Nanobody design against a DUF4176 domain-containing protein from Allobaculum stercoricanis

Target sequence: MKDFLPLGTIVTLKGGSKRVMIVGRLQQETNNQMIYDYSAVCWPEGMIDSKQVYLFNHEDLAMIWFIGYQDQEEFEVRASLERECSKLNRQSTSL

Starting nanobody, numbered sequentially like the target: DVQLVESGGGLVQPGGSLRLSCAASESTFSFYYMAWYRQGPGEQRELVAVIDHHGHTFYADSVKGRFTISRDNAKNMVYLLMSNLRPEDTAVYYCNRAYGEPWGQGTQVTVSS

This is the structural model for those sequences.
């Protein structure tokens, strides 16, 4: 069961050293049907270009530098995203 | 206002072990990411270990393989088992919980021969 990171969390990804800040969760890329766990912008630069975001999955995380703000409202959203992710069957049963 | 209480720190020799505890003073839904941070003298606070509400963990590279974070959601407790301690692990250790803002007083860990 996947627990999504809170918005504002700062991470690095496997294979890279640039820190990025999570700004979206369960994000669909506009040009295909791929759904990613996260969208993020560069840290500390932020959104330099409104079309340029990083898309990645929880499995791509290398290090967490900062955990974003959490409260009851944020948790309720994370719990809803977790249920939606389970319905999408992110663990493919490819035949 | 005491929301988080860290304990278990002390003076230990290199190669030694300590177990830190973090107690919440109020019952929480136990659904938050919880973390241990540390701050050495003159340094910025750095994240050391993270645990989600399902028990999945992440570690800073500097402690991976030596430290283990765990939680007991029924008791609102988070733990940090530190093994094979080194002088560079000397710091005040803090836990952080879901209410977001207050840090506890921390617990001092000193690794010295």
């Amino acid at each position: 069961m996947k627990d999504f990171l809170p918005l504002g969390t700062i991470v690095t990804l496997k294979g890279g050293s640039k820190r990025v800040m999570i700004v979206g969760r369960l994000q669909q890329e506009t040009n295909n049907q791929m759904i990613y766990d996260y969208s993020a912008v560069c840290w500390p630069e932020g959104m330099i270009d409104s079309k340029q975001v990083y898309l990645f999955n929880h499995e791509d995380l290398a290090m967490i530098w900062f955990i974003g703000y959490q409260d009851q409202e944020e948790f309720e959203v994370r719990a809803s995203l977790e249920r939606e992710c389970s319905k999408l069957n992110r663990q493919s049963t490819s035949l | 206002d005491v929301q988080l209480v860290e304990s278990g720190g002390g003076l230990v020799q290199p190669g030694g072990s300590l177990r830190l505890s973090c107690a919440a003073s109020e019952s929480t839904f136990s659904f938050y990411y919880m973390a241990w941070y540390r701050q050495g003298p003159g340094e910025q606070r750095e994240l050391v270990a993270v645990i989600d509400h399902h028990g999945h963990t992440f570690y800073a590279d500097s402690v991976k393989g030596r430290f283990t974070i765990s939680r007991d959601n029924a008791k609102n407790m988070v733990y940090l088992l530190m093994s094979n301690l080194r002088p560079e692990d000397t710091a005040v250790y803090y836990c952080n919980r879901a209410y977001g803002e207050p840090w506890g007083q921390g617990t001092q860990v000193t690794v010295s021969s």

All structures and binding effects here are computed predictions, not measurements.

1. F31R/F58V replaces two aromatic residues of the starting binder. F31 in CDR1 lies against target F75, and F58 in CDR2 against target H58, L61 and I64. Predicted recognition of the target is poorer, so the starting design remains the parent. The variant has no reliable pose, and either mutation could be responsible.

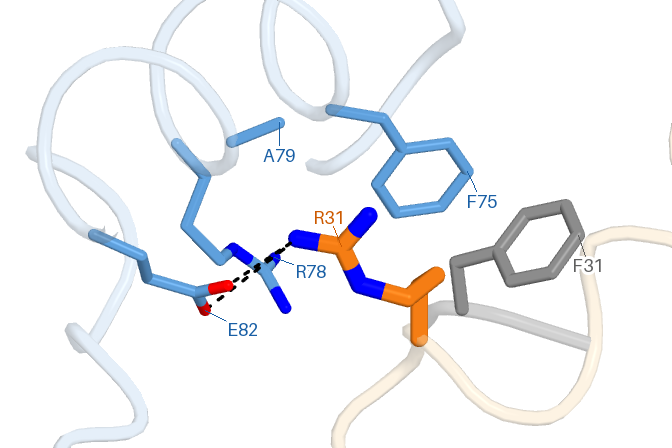
F31R near target F75, R78, A79 and E82, with the old side chain gray, the new one orange and target residues blue. Here and below, any dashes link polar atoms that lie close in one sampled model; some don't hold up in repeat predictions, and the text doesn't count them.

2. Y32S/Y33V shrinks neighboring CDR1 tyrosines. Y32 touches target Q70 and D71, while Y33 covers target D3 through P6 and I67, hydrogen-bonding to the D3 backbone and, through its own backbone, to Q70. Against the parent, the variant likely loses on binding. Its placement is uncertain, perhaps because the smaller side chains leave too much surface uncovered.

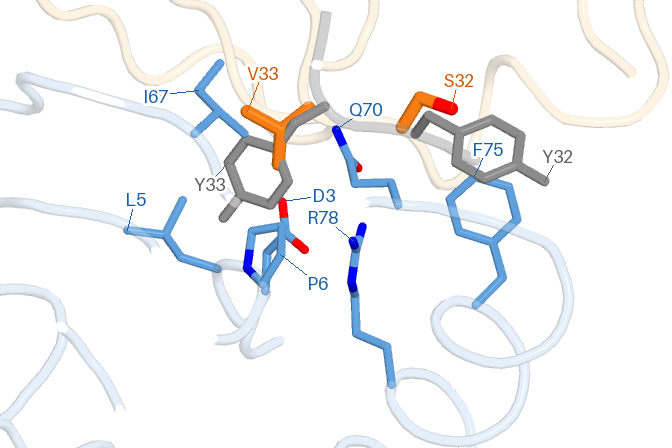
Y33V and Y32S with target D3, L5, P6, I67 and Q70.

3. Y33G/D52N removes the side chain at binder position 33 and neutralizes D52 in CDR2, which sits against the like-charged target D3. Modelled engagement with the target fades, and no dependable pose emerges. Any relief of charge repulsion may be outweighed by leaving target L5, P6 and I67 without a nonpolar partner.

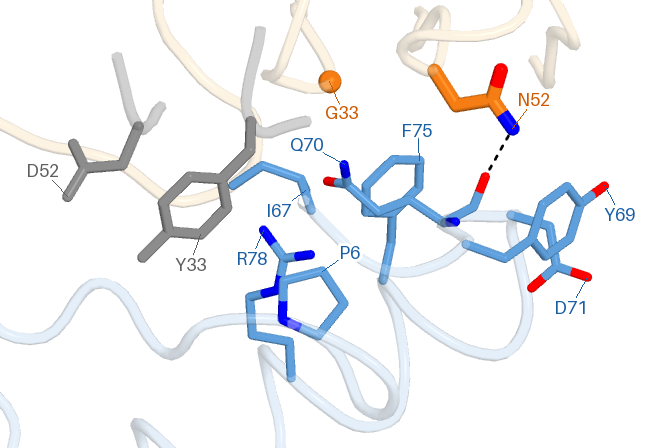
Y33G and D52N with target P6, I67, Q70 and R78.

4. F31Y/A98L adds a hydroxyl to the ring on target F75 and enlarges A98, a CDR3 residue that only grazes target Q70. The pair is predicted to be strongly affinity-reducing. The model cannot place this variant with confidence, so no contacts explain the size of the loss.

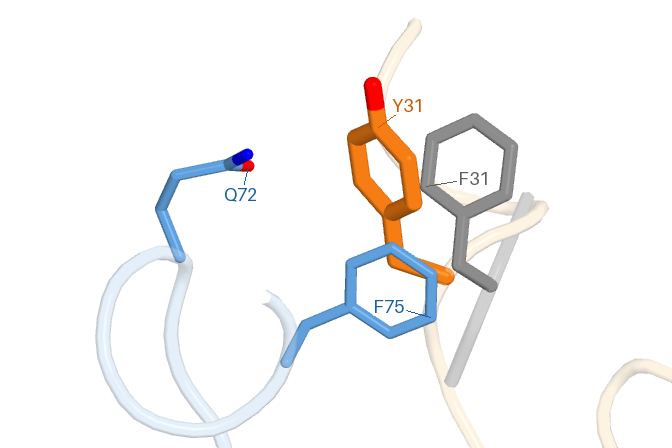
F31Y laid onto the parent's pose, beside target Q72 and F75.

5. Y32F/Y33R takes the hydroxyl from the tyrosine beside target Q70 and D71, and puts a charge in place of the ring on target L5, P6 and I67. Predicted affinity drops sharply, and the pose is unresolved. Arginine on that nonpolar patch is a plausible cause, although the loss of the hydroxyl may contribute.

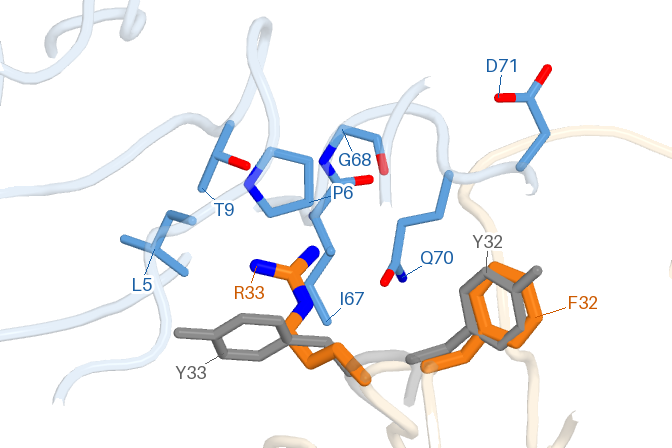
Y33R and Y32F laid onto the parent's pose, near target L5, P6, I67, Q70 and D71.

6. D52Y/H56W brings large rings into CDR2, where D52 adjoins target D3 and H56 just brushes target M1. The substitutions reduce predicted affinity. Crowding near the target's N-terminus is possible, but there is no trustworthy pose to confirm it.

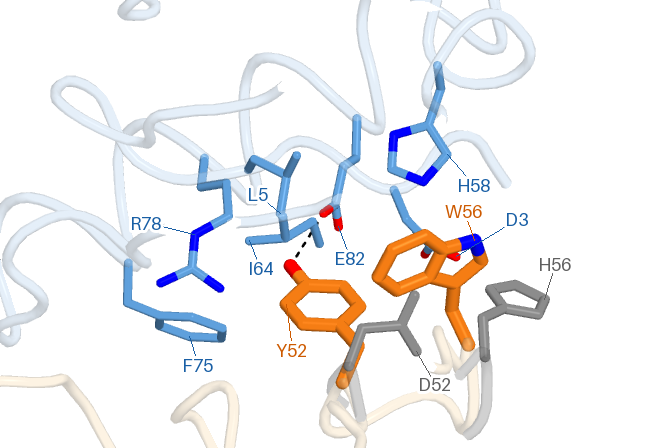
D52Y and H56W with target D3, L5, H58 and I64.

7. Y33I/H53S exchanges the broadly contacting CDR1 tyrosine for a branched aliphatic residue and shortens H53, which rests on target D3 and hydrogen-bonds to it through both backbone and side chain. Predicted recognition is better, and this variant becomes the parent. I33 keeps the backbone bond to target Q70 and packs against D3, L5, P6, I67, Q70 and R78. S53 preserves the bonds to target D3, and binder D52 and H54 now hydrogen-bond to that residue too. The compact pair may let CDR2 settle more closely around D3, though neither mutation can be credited alone.

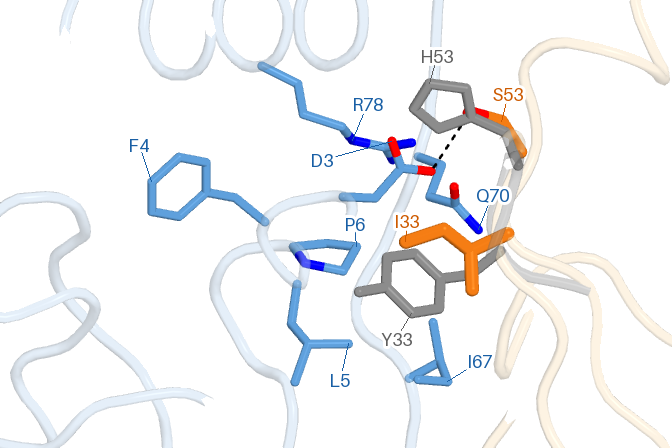
Y33I and H53S with target D3, L5, P6, I67, Q70 and R78.

8. Y32W/I33Q enlarges Y32, which now lies on target Q70 and F75, and makes the well-packed I33 polar. The variant likely loses heavily to the parent on binding. The pose shifts, leaving W32 without a stable partner and Q33 against target F66 and I67, bonded to the I67 backbone. Binder D52 and H54 lose their bonds to target D3, suggesting that changes in CDR1 can unseat CDR2.

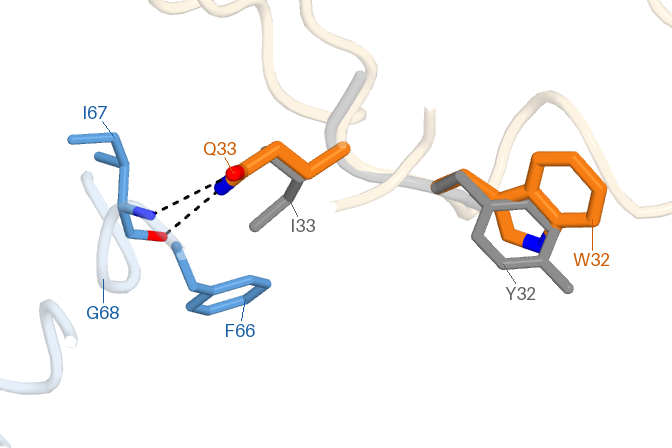
I33Q and Y32W near target F66, I67 and G68, with the parent laid onto the new pose.

9. V50Y/D52S alters two CDR2 residues: V50, which touches target I67, and D52, which bonds to the backbone of target D3. Modelled engagement falls off steeply. Y50 reaches target L5, I64, I67 and H58, and S52 and H56 hydrogen-bond to D3, but binder I33 and S53 lose their hold on D3. The added bulk may displace the loop from an arrangement worth more than the new contacts.

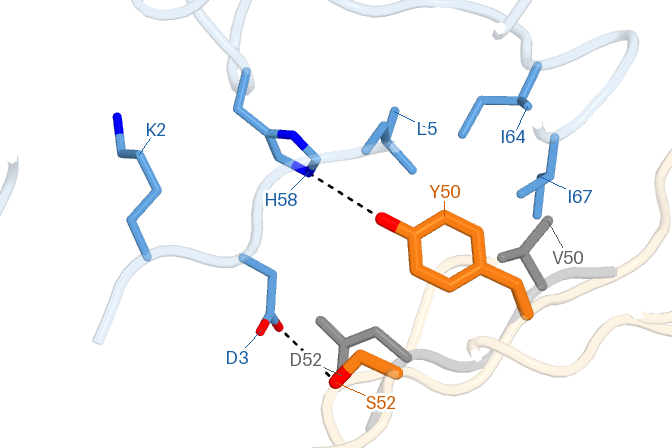
V50Y and D52S with target D3, L5, H58, I64 and I67.

10. I33L/H54Y moves the branch point of the side chain on target L5, P6 and I67, and replaces a CDR2 histidine that bonds to target D3. The pair is computed to be affinity-reducing. L33 retains only target Q70, while Y54 lies along target M1, K2, D3 and E82 without the hydrogen bond. Shape appears to matter at position 33, since an equally nonpolar isomer loses most of the packing here.

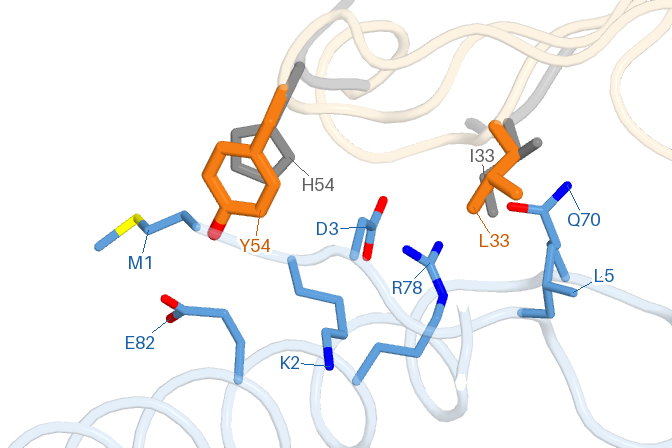
I33L and H54Y with target M1, K2, D3, L5, Q70 and E82.

11. Y32D/I33Y puts an acid in place of the ring on target Q70 and F75, and restores tyrosine where isoleucine meets target L5, P6 and I67. Predicted affinity goes far down, with no credible pose. Because Y33 supports a pose in the starting design, aspartate beside target F75 is the likelier culprit, though the reversion may also cost something.

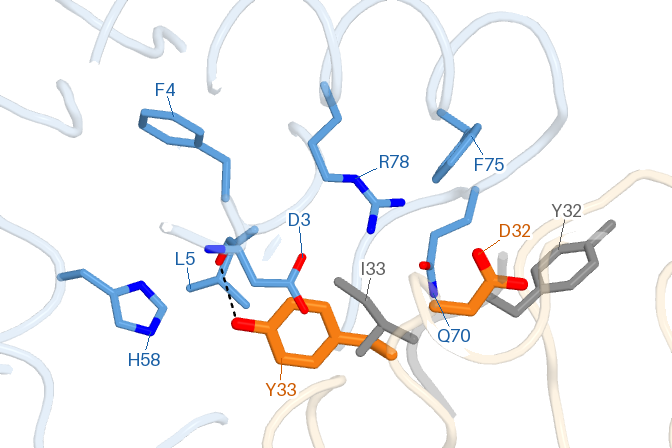
I33Y and Y32D with target D3, L5, Q70, F75 and R78.

12. H54D/H56N replaces the CDR2 histidines, of which H54 bonds to target D3 and H56 rests on target M1 and K2. The substitutions lower expected affinity. D54 sits near the like-charged target E82, and N56 makes no lasting contact. Binder I33 also leaves target D3, and the hydrogen bonds from D52 to the D3 backbone and from F31 to target R78 disappear. Repulsion in this already acidic region may loosen both loops.

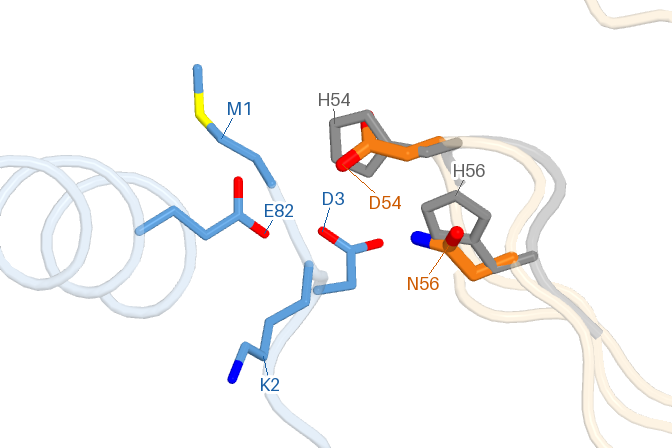
H54D and H56N with target M1, K2, D3 and E82.

13. F58Y/Y99N adds a hydroxyl to the CDR2 ring on target A62, M63 and I64, and shrinks the CDR3 tyrosine on target F66. Recognition is predicted to improve, and the variant becomes the parent. Y58 touches only target I64, and N99 still meets F66. Binder V50 gains target I64, while H54 packs against target M1 and D3. CDR2 may be seated better, but the contacts at the mutated positions do not explain the gain.

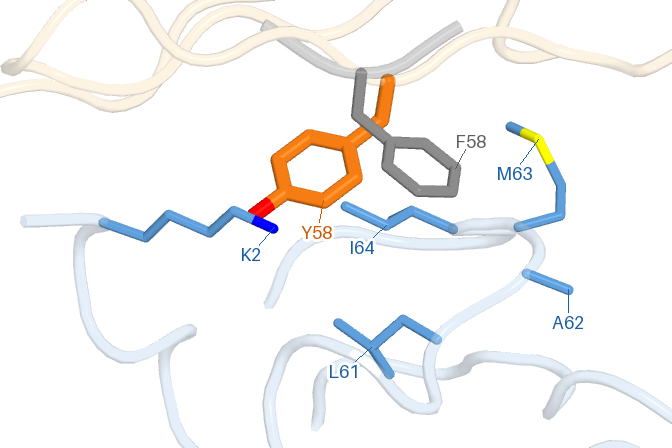
F58Y with target K2, L61, A62, M63 and I64.

14. S53F/Y58K swaps the serine bonded to target D3 for a large ring, and the ring on target I64 for a flexible cation. Against the parent, the variant likely loses by a wide margin on binding. No convincing pose is found. Phenylalanine cannot supply the side-chain bond to D3, and lysine probably covers I64 poorly, so either could be at fault.

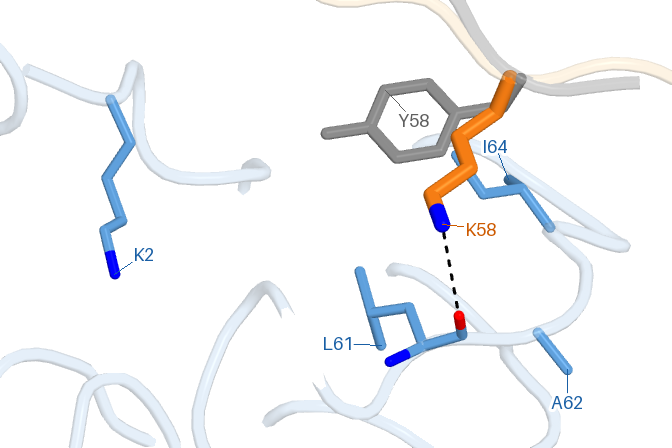
Y58K with target K2, L61, A62 and I64.

15. Y32L/R97Y changes the tyrosine on target Q70 and F75, along with a CDR3 arginine at the fringe of Q70. Engagement likely remains steady, and the parent is kept. L32 touches the same residues as the tyrosine, and the backbone of Y97 bonds to target Q70. Binder T28 and Y58 pick up target F75 and L61, respectively, with no net benefit. Position 32 apparently need not be aromatic, at least alongside Y97.

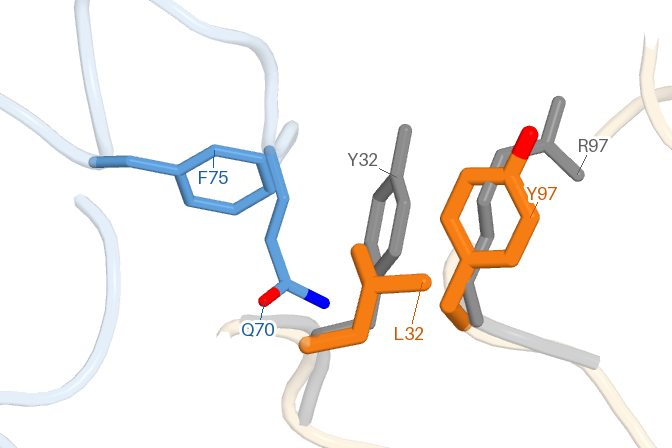
Y32L and R97Y with target Q70 and F75.

16. F31Q/A98N introduces two amides. F31 packs on target F75 and bonds through its backbone to target R78, while A98 makes only glancing contact with target I67 and G68. The pair is predicted to be affinity-enhancing and is carried into the parent. Q31 preserves the interactions of the phenylalanine. N98 hydrogen-bonds to the backbone of target I67, packs on G68 and Y69, and pairs backbone to backbone with Q70. Binder N99 trades target F66 for a backbone bond to Y69. Anchoring CDR3 along this target loop is the likely benefit, although Q31 may share in it.

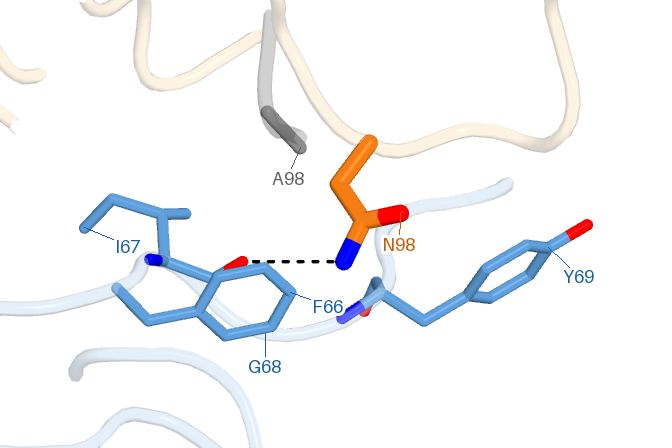
A98N with target F66, I67, G68 and Y69.

17. Y32I/N98V puts beta-branched residues in place of the tyrosine on target Q70 and F75 and the asparagine bonded to the I67–Q70 loop. Predicted affinity falls a long way. I32 keeps only target F75, V98 merely skims target F66 through Y69, and binder N99 loses its bond to Y69. Valine has no side-chain hydrogen-bonding group, so the result fits an anchoring role for N98, though I32 also gives up contact with Q70.

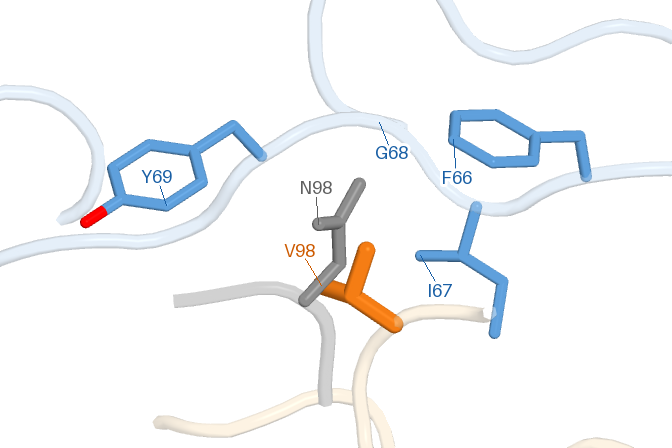
N98V with target F66, I67, G68 and Y69.

18. S53R/Y58T lengthens the serine bonded to target D3 into a cation and trims the ring on target I64. The substitutions greatly reduce predicted affinity. R53 forms salt bridges with target D3 and E82 but approaches the like-charged R78, and T58 still touches I64. Binder I33 loses its packing on D3, and D52 its bond to the D3 backbone. The salt bridges apparently cannot offset some combination of repulsion, disturbed fit and a smaller residue at 58.

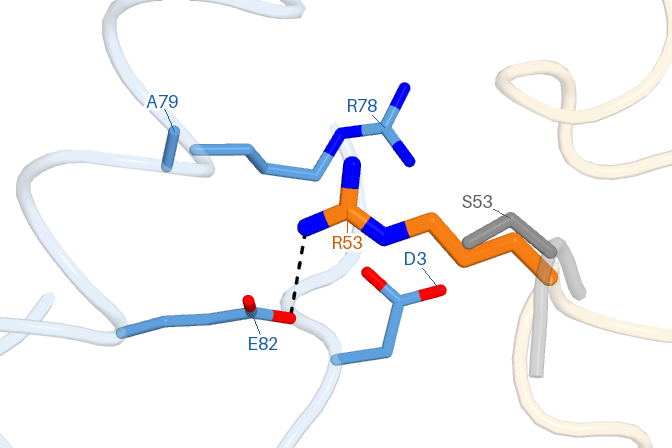
S53R with target D3, R78, A79 and E82.

The best design is variant 16, which carries F31Q/Y33I/H53S/F58Y/A98N/Y99N. It has a confidently modelled interface and is predicted to bind far better than the starting nanobody.

Final sequence: DVQLVESGGGLVQPGGSLRLSCAASESTFSQYIMAWYRQGPGEQRELVAVIDSHGHTYYADSVKGRFTISRDNAKNMVYLLMSNLRPEDTAVYYCNRNNGEPWGQGTQVTVSS

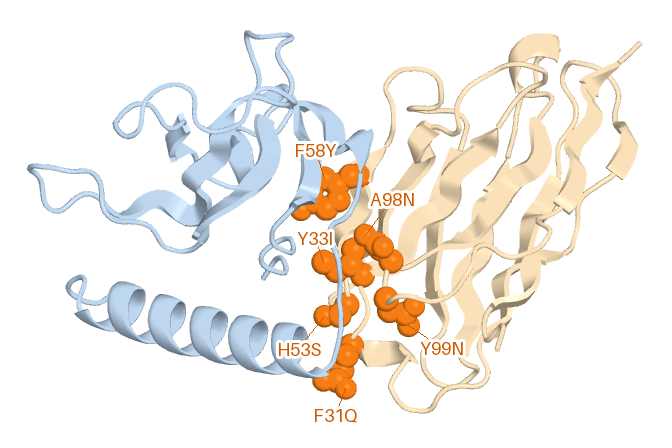
The final complex, with the target pale blue, the binder pale orange and side chains that differ from the start as orange spheres.

The predictions favor a binder that holds both target D3 and the I67–Q70 loop while covering the nonpolar surface between them. Since every variant changes two residues, preferences at single positions are inferences. Isoleucine at binder position 33 fits best over target L5, P6 and I67. Around target D3, the favored set is D52, a small hydrogen-bonding S53, and H54, which also bonds to target E82. Along the target loop, N98 offers an amide to the I67 backbone, framework Y37 bonds there too, and the backbone of binder residues 97–99 engages Y69 and Q70.

Target I64 is best served by an aromatic residue at binder position 58, supported by nonpolar L47 and V50. Target F75 is covered by glutamine at 31 and tyrosine at 32, where leucine also appears tolerable.

The predictions weigh against glycine, valine, leucine, glutamine or arginine at 33, bulky replacements at 50, 52 or 53, acids at 32 or 54, and leucine or valine at 98. They also disfavor new contacts, even salt bridges, that come at the cost of the hydrogen bonds around target D3.